# Fitting a nanobody to an M67 family metallopeptidase

The site on this M67 family metallopeptidase from Emcibacteraceae posed a mixed chemical problem. Hydrophobic side chains on a helix and several strands lay beside acidic loops, so a binder had to cover nonpolar surface without leaving charges or backbone groups buried and unpaired.

Target sequence: MTLRVPRSCLDQIRAAGQDAYPLEACGLLIGRDGEVMQVVPADNISATPDKAFEVDPQTLIHWQKKLRGTGRCILGSYHSHPDHPAAPSGRDRVRITEDGQLWVILSVTPDGAGEINFFQAQEGDFAPLKVSVF

Starting nanobody: QVQLVESGGGLVQAGGSLRLSCAASGRTGSIIYLGWFRQAPGKERDIVAAINWSSGHTYYADSVKGRFTISRDNAKNTVYLQMNSLKPEDTAVYYCNAFFSHPDRMGLGFSWGQGTQVTVSS

Predicted complex (target, then binder):
Amino acid sequence: MTLRVPRSCLDQIRAAGQDAYPLEACGLLIGRDGEVMQVVPADNISATPDKAFEVDPQTLIHWQKKLRGTGRCILGSYHSHPDHPAAPSGRDRVRITEDGQLWVILSVTPDGAGEINFFQAQEGDFAPLKVSVF
Amino acid sequence: QVQLVESGGGLVQAGGSLRLSCAASGRTGSIIYLGWFRQAPGKERDIVAAINWSSGHTYYADSVKGRFTISRDNAKNTVYLQMNSLKPEDTAVYYCNAFFSHPDRMGLGFSWGQGTQVTVSS
Repeated sequence: MTLRVPRSCLDQIRAAGQDAYPLEACGLLIGRDGEVMQVVPADNISATPDKAFEVDPQTLIHWQKKLRGTGRCILGSYHSHPDHPAAPSGRDRVRITEDGQLWVILSVTPDGAGEINFFQAQEGDFAPLKVSVF
Repeated sequence: QVQLVESGGGLVQAGGSLRLSCAASGRTGSIIYLGWFRQAPGKERDIVAAINWSSGHTYYADSVKGRFTISRDNAKNTVYLQMNSLKPEDTAVYYCNAFFSHPDRMGLGFSWGQGTQVTVSS
């Protein structure tokens, strides 16, 4: 499956990660099956935001209500890894659901945003997604 | 698909306590968050408390902080809402809500329970 992603959404994720460094940035991906349509930032309410992320539930509920009846939904989340690869960490792996959720991971260093990789939850693990940028 | 069943509502005097339960069934391994919402007559359904299923991180609305406690029993796939120091303005139908992932698509789904009435008399 190839996920369609606007370049502007990638730019916003990169900016969020750079702005939050050395803390983890996080936010939501909004769209429909096969296509990201927008990204929205969320507060990282983790007690250890330099090593983990926790999306503020108020942001989840706000968007659930706003998207009702629009044909769009929350696809999943993005978060950044300060000074670590754009790949699932041990903390990410214990939080994954069985399947379906979009996970987007960005690597960030003092030099700026690096790799950004897309995964879908599948059988309790992270399955890499192919991305088509438009 | 996640099904939710609430219990524990009732009539209580102001200052009293109630404990709500929400049992989850079905694809419980897909649950991301479980929480409680309430709807008073003529108002929208508002969040009360939520818990991240994997991390245990909790969230409370300002109006209930210090009075309500959300907790979970992972073995029973159940969340509880301990409601202390109840006030007449806590009167509402309380709904359990889950956010979960889908097996066939990328978007998050959500489920609501049937609701349980809580009435706090002055």

Every structure and binding outcome here came from computation, with no experiment behind it. Numbering runs sequentially along each chain and follows no antibody scheme.

In the starting model, the nanobody's CDR1 and CDR2 loops converged on target E54, while its framework residues F37 and E44 met target I61 and K65. CDR3 reached the target strands around I74, L75 and L102. Each round mutated the running best, initially this design.

## Round 1: F99H/S101D/F110M

With F99H/S101D/F110M, predicted binding deteriorated sharply versus the running best. Binder F99 and F110 had rested against the target helix, and S101 had hydrogen-bonded to target T97 and the D99 backbone. The variant could not be placed reliably, so repulsion between the new aspartate and that acidic loop was only a possibility.

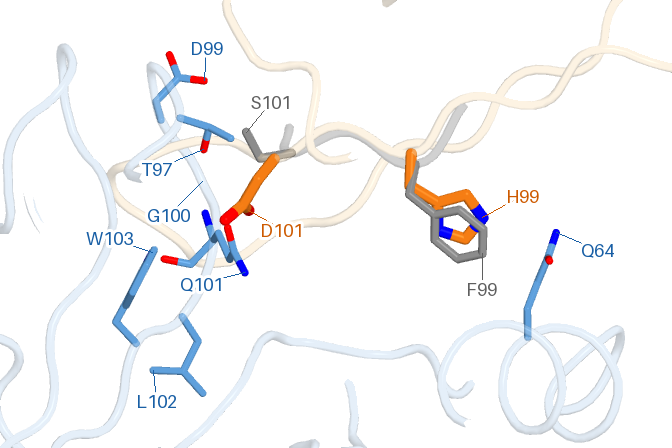
F99H/S101D laid onto the earlier pose near target Q64, T97 and D99, with old side chains gray, new ones orange and target residues blue. Dashes in these pictures mark polar contacts in a single prediction; the text counts only contacts that most of the models share.

## Round 2: G29R/G107I/F110H

Tried G29R/G107I/F110H; binding dropped steeply, per model. Binder G29 had grazed target T97 and E98, G107 had skimmed target C73 through L75, and F110 had leaned on target Q64. No dependable pose emerged. A branched side chain replacing G107 may have crowded the target strand.

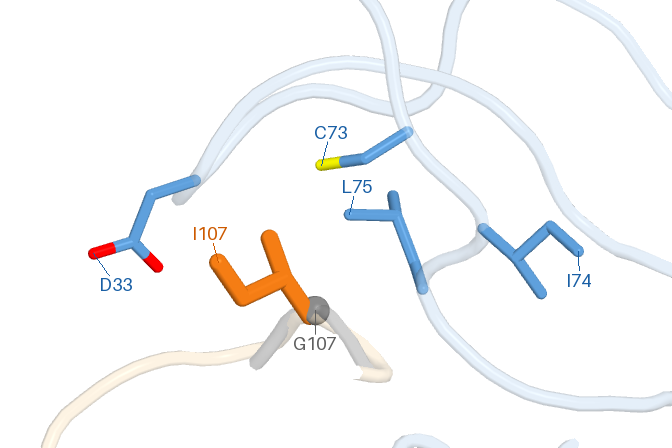
G107I beside target C73, I74 and L75.

## Round 3: N52K/H57M/L108A

In silico, the N52K/H57M/L108A variant's affinity declined greatly. Binder N52 and H57 had hydrogen-bonded to target E54 and the I45 backbone, respectively, while binder L108 covered target I74 and Q101. The new arrangement was uncertain, but lysine may have been too long to replace asparagine, and alanine offered little packing surface.

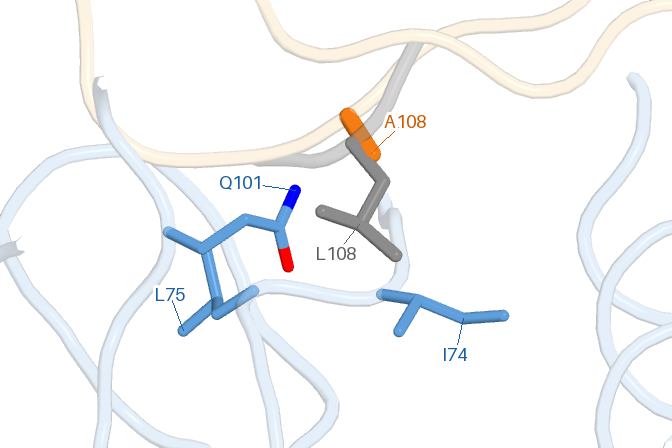
L108A near target I74, L75 and Q101.

## Round 4: H57F

With H57F, predicted binding improved over the running best. This CDR2 position gave up its hydrogen bond to the target I45 backbone, kept its packing against I45 and E54, and added target S46. Broader contact from a nonpolar ring apparently outweighed the lost bond. The mutation was carried forward.

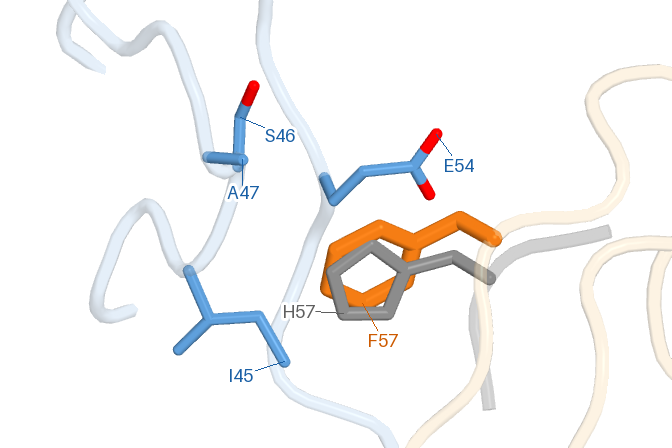
H57F alongside target I45, S46, A47 and E54.

## Round 5: I31Q

Tried I31Q; modelled binding fell. Binder I31 had only brushed target T97, and glutamine found no lasting partner. Binder S54 gained a hydrogen bond to the target R95 backbone, but binder R27 lost its salt bridge to target E98. Isoleucine may therefore have helped indirectly, by shaping CDR1.

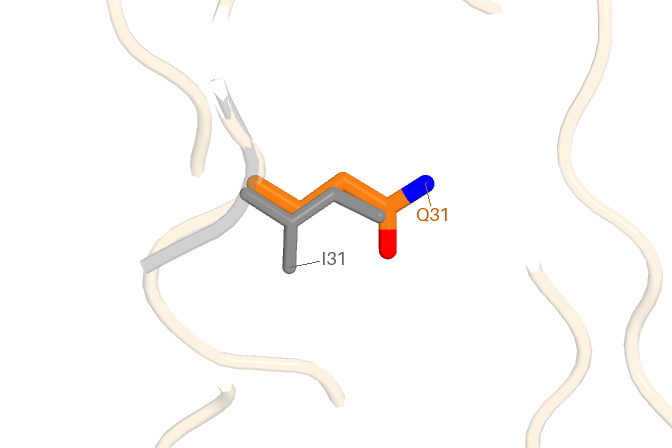
I31Q, with no target residue near enough to draw.

## Round 6: S30G/Y33R/S54A/M106I

The computed affinity of S30G/Y33R/S54A/M106I fell far below the running best. Binder Y33 had hydrogen-bonded to target E54 and the V55 backbone while covering L60, a combination arginine might struggle to reproduce. Binder S30 had grazed target T97, S54 had met target R95, and M106 had lain among target leucines. Without a trustworthy pose, the cause stayed unresolved.

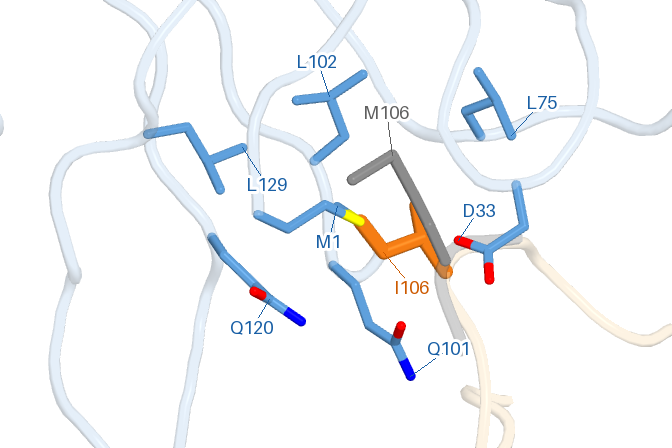
M106I among target M1, L75, L102, Q120 and L129.

## Round 7: S30R/S54P/P103A/G107L

With S30R/S54P/P103A/G107L, predicted binding deteriorated severely. Binder S54 had rested on target R95, and the other positions had made only glancing contact. The model settled on no clear placement. Adding a proline to CDR2 and removing one from CDR3 could have reshaped both loops, or leucine could have obstructed the approach to target I74.

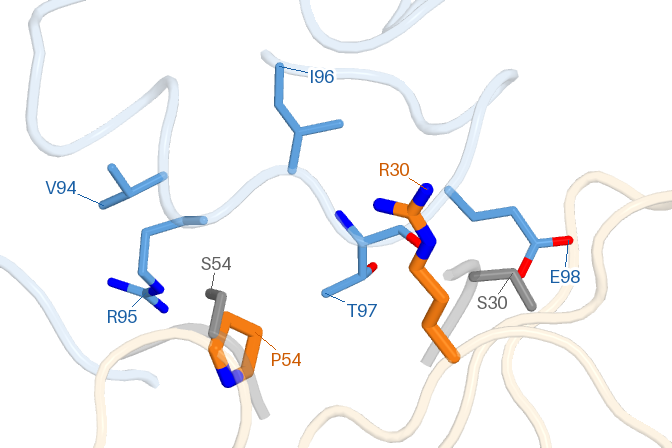
S54P/S30R near the target stretch from V94 to E98.

## Round 8: F57L/G107Y/F110L

Tried F57L/G107Y/F110L; binding dropped heavily, per model. Binder L57 kept target I45 and E54 but missed S46, and binder L110 still met target Q64. The new Y107 lay against target C73, while neighboring binder M106 lost target Q120. Smaller side chains in place of the phenylalanines, a displaced CDR3, or both could have accounted for the decline.

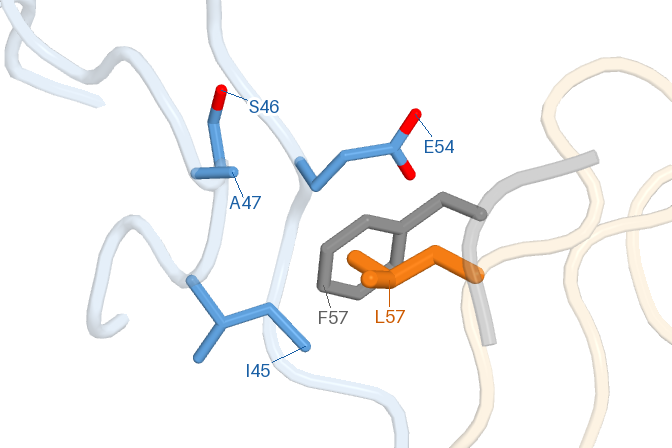
F57L beside target I45, S46, A47 and E54.

## Round 9: R27H/G29E/I31R/G107F

In silico, affinity declined sharply for R27H/G29E/I31R/G107F. Binder R27 had formed salt bridges with target E98 and D99, with binder G29 and I31 at the edge of the same loop. No reliable complex resulted. Removing that arginine and adding glutamate nearby plausibly spoiled the charge match, though binder G107 had also become bulky again.

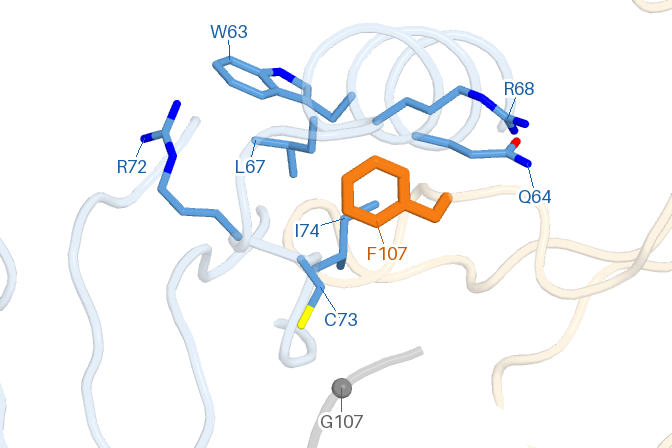
G107F laid onto the earlier pose near target W63, Q64, L67, C73 and I74.

## Round 10: S54T/F57G/Y59E/S101G

With S54T/F57G/Y59E/S101G, predicted binding held roughly steady, and the running best was retained. Binder G57 lost the ring's packing, E59 lost the hydrogen bond to target Q58 and approached the like-charged target D56, and G101 lost serine's hydrogen bonds. Binder R27 also let go of target E98.

New contacts may have compensated. Binder T54 and G29 hydrogen-bonded to the backbones of target R95 and E98, respectively, while binder I32 and S55 settled against target Q101 and R95.

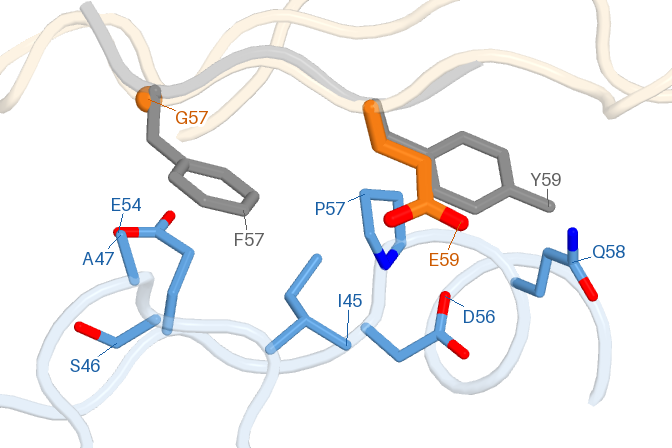
Y59E/F57G near target I45, E54, D56, P57 and Q58.

## Round 11: S55I/H102R/M106I/L108I

Tried S55I/H102R/M106I/L108I; binding rose, per model, and all were carried forward. At binder position 55, a hydrogen bond to target E54 gave way to packing against target R95. Binder I106 exchanged target L3 for M1 and L129 while keeping L75, L102 and Q120. Binder I108 preserved the backbone hydrogen bond to target I74 but lost Q101, and binder R102 stayed peripheral.

Binder G29 and G107 also gained backbone hydrogen bonds to target E98 and G100. Together, the mutations may have seated the loops more snugly.

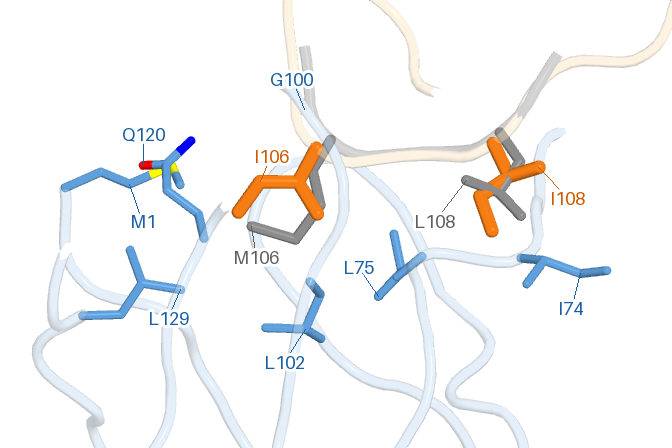
M106I/L108I among target M1, I74, L75, L102 and L129.

## Round 12: I31L/F99E/P103L

The modelled affinity of I31L/F99E/P103L declined greatly relative to the running best. Both new leucines remained marginal, but binder E99 only grazed target L60, where phenylalanine had covered L60 and I61. Despite some new packing elsewhere, binder Y33 lost target L60, and binder G29 and R45 lost hydrogen bonds to target E98 and K65. A carboxylate probably suited this nonpolar helix face poorly.

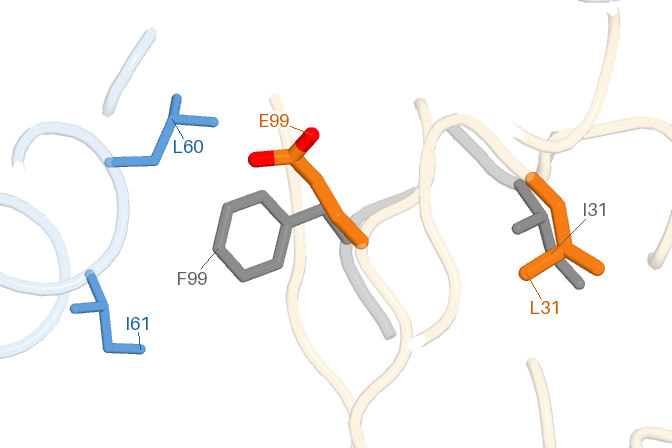
F99E/I31L with target L60 and I61.

## Round 13: I55S/F57H/I106M

With I55S/F57H/I106M, which restored starting residues, predicted binding deteriorated. Binder S55 regained its hydrogen bond to target E54, and binder Y33 and S54 bonded to the target backbone. However, binder H57 lost target I45, and M106 traded target M1 and L129 for L3. Nonpolar fit seemed to matter more here than added hydrogen bonds.

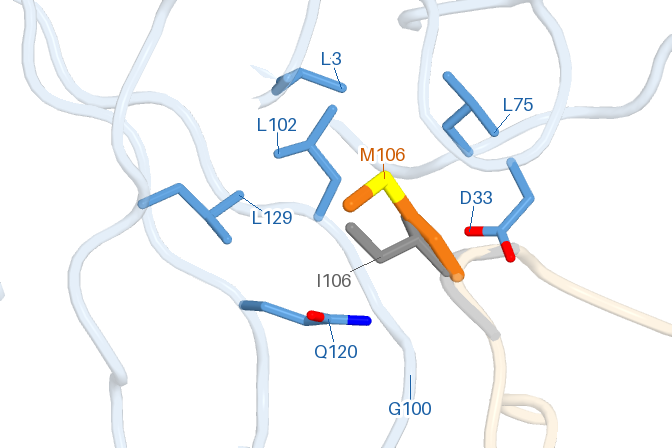
I106M near target L3, L75, L102, Q120 and L129.

## Round 14: S54A/F99V/G109E

Tried S54A/F99V/G109E; computed binding rose, and the variant became the running best. Binder A54 nestled against target R95, which serine had only brushed. Binder V99 gave up target L60 and I61, and position 109 had no persistent contact before or after. These contacts did not readily explain the gain, but they suggested that the F99 ring was dispensable.

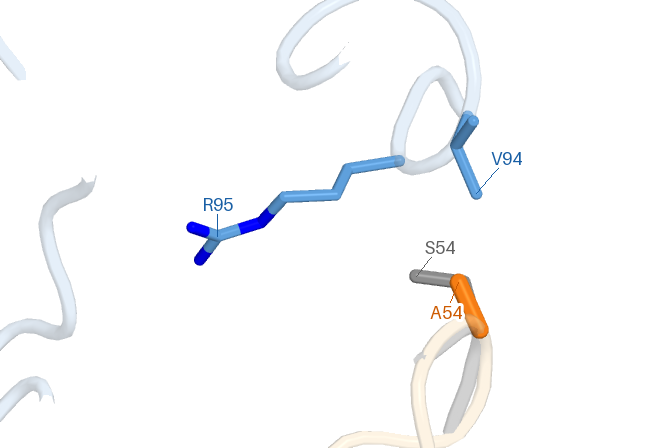
S54A beside target V94 and R95.

## Round 15: N52Q/S101K/I108R/F110S

In silico, the N52Q/S101K/I108R/F110S variant's affinity declined steeply. Binder N52 and S101 had hydrogen-bonded to the target's acidic loops, while I108 and F110 both covered target I74. No pose was convincing. Longer side chains may have overshot the polar partners, and arginine and serine were unlikely to replace the hydrophobic cover.

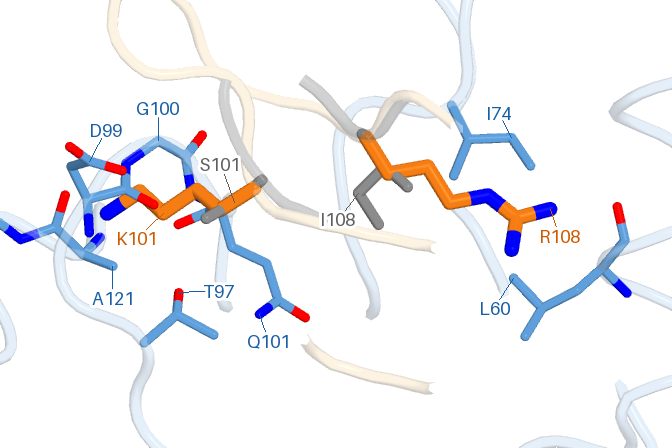
I108R/S101K laid onto the earlier pose near target I74, T97, D99 and Q101.

## Round 16: G29Y/Y33L/I55V/G107L

With G29Y/Y33L/I55V/G107L, predicted binding deteriorated sharply. Replacing the binder glycines removed their backbone hydrogen bonds to target E98 and G100, and binder L33 lost tyrosine's hold on target E54 and L60. Binder R27 and I106 also lost target D99 and L75. Gains, including binder V55 against target V94, L107 against target C73 and a salt bridge from binder R105 to target D33, apparently fell well short of compensating.

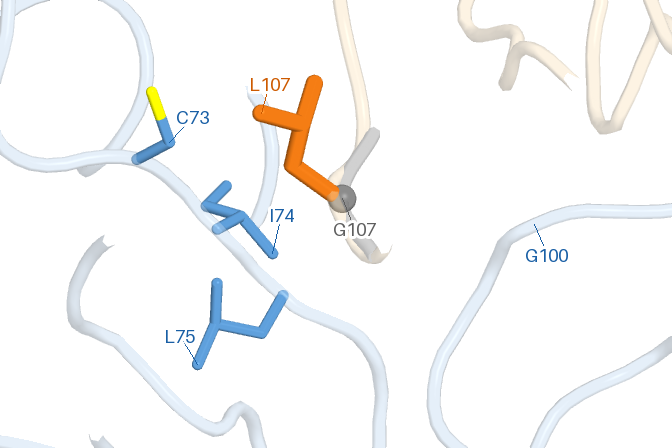
G107L beside target C73, I74, L75 and G100.

## The final design and what the target asks of a binder

The overall best came from round 14 and carried S54A/S55I/H57F/F99V/H102R/M106I/L108I/G109E. Its predicted binding was far better than the start's, and its interface was modelled with confidence.

Final nanobody: QVQLVESGGGLVQAGGSLRLSCAASGRTGSIIYLGWFRQAPGKERDIVAAINWAIGFTYYADSVKGRFTISRDNAKNTVYLQMNSLKPEDTAVYYCNAVFSRPDRIGIEFSWGQGTQVTVSS

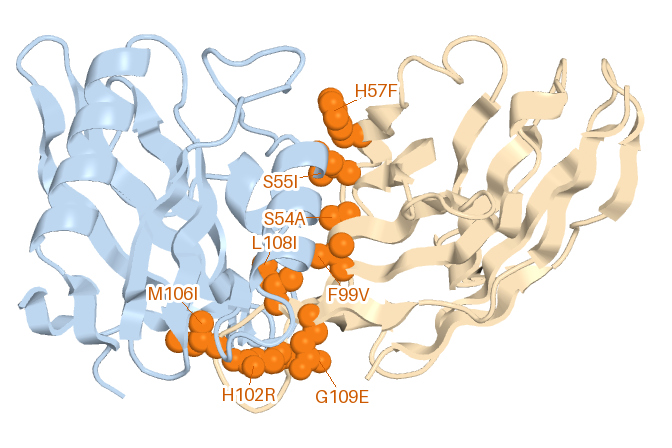
The final complex, with the target pale blue, the binder pale orange and side chains that differ from the start as orange spheres.

The predictions favored hydrophobic side chains across much of the binder's interface: F57 against target I45 and S46, A54 and I55 along target R95, I106 in the target patch around L75 and L102, and I108 and F110 over target I74. Only H57F earned its credit in isolation. In the framework, F37 covered target I61 and E44 paired with target K65, though neither was varied.

The favored designs also kept specific polar partners. Binder Y33 and N52 hydrogen-bonded to target E54, R27 paired with target D99, Y59 bonded to target Q58, and a small S101 engaged target T97 and D99. Those last two binder residues were replaced in one combination at little net predicted cost. Glycines at binder positions 29 and 107 appeared to let backbone meet backbone.

The predictions disfavored variants with bulk at binder position 107, replacements of Y33, N52 or F110, or charge at positions 99, 101 or 108, although each of these changes came with other mutations. They also disfavored I31Q alone, a sign that a residue with almost no target contact could still matter.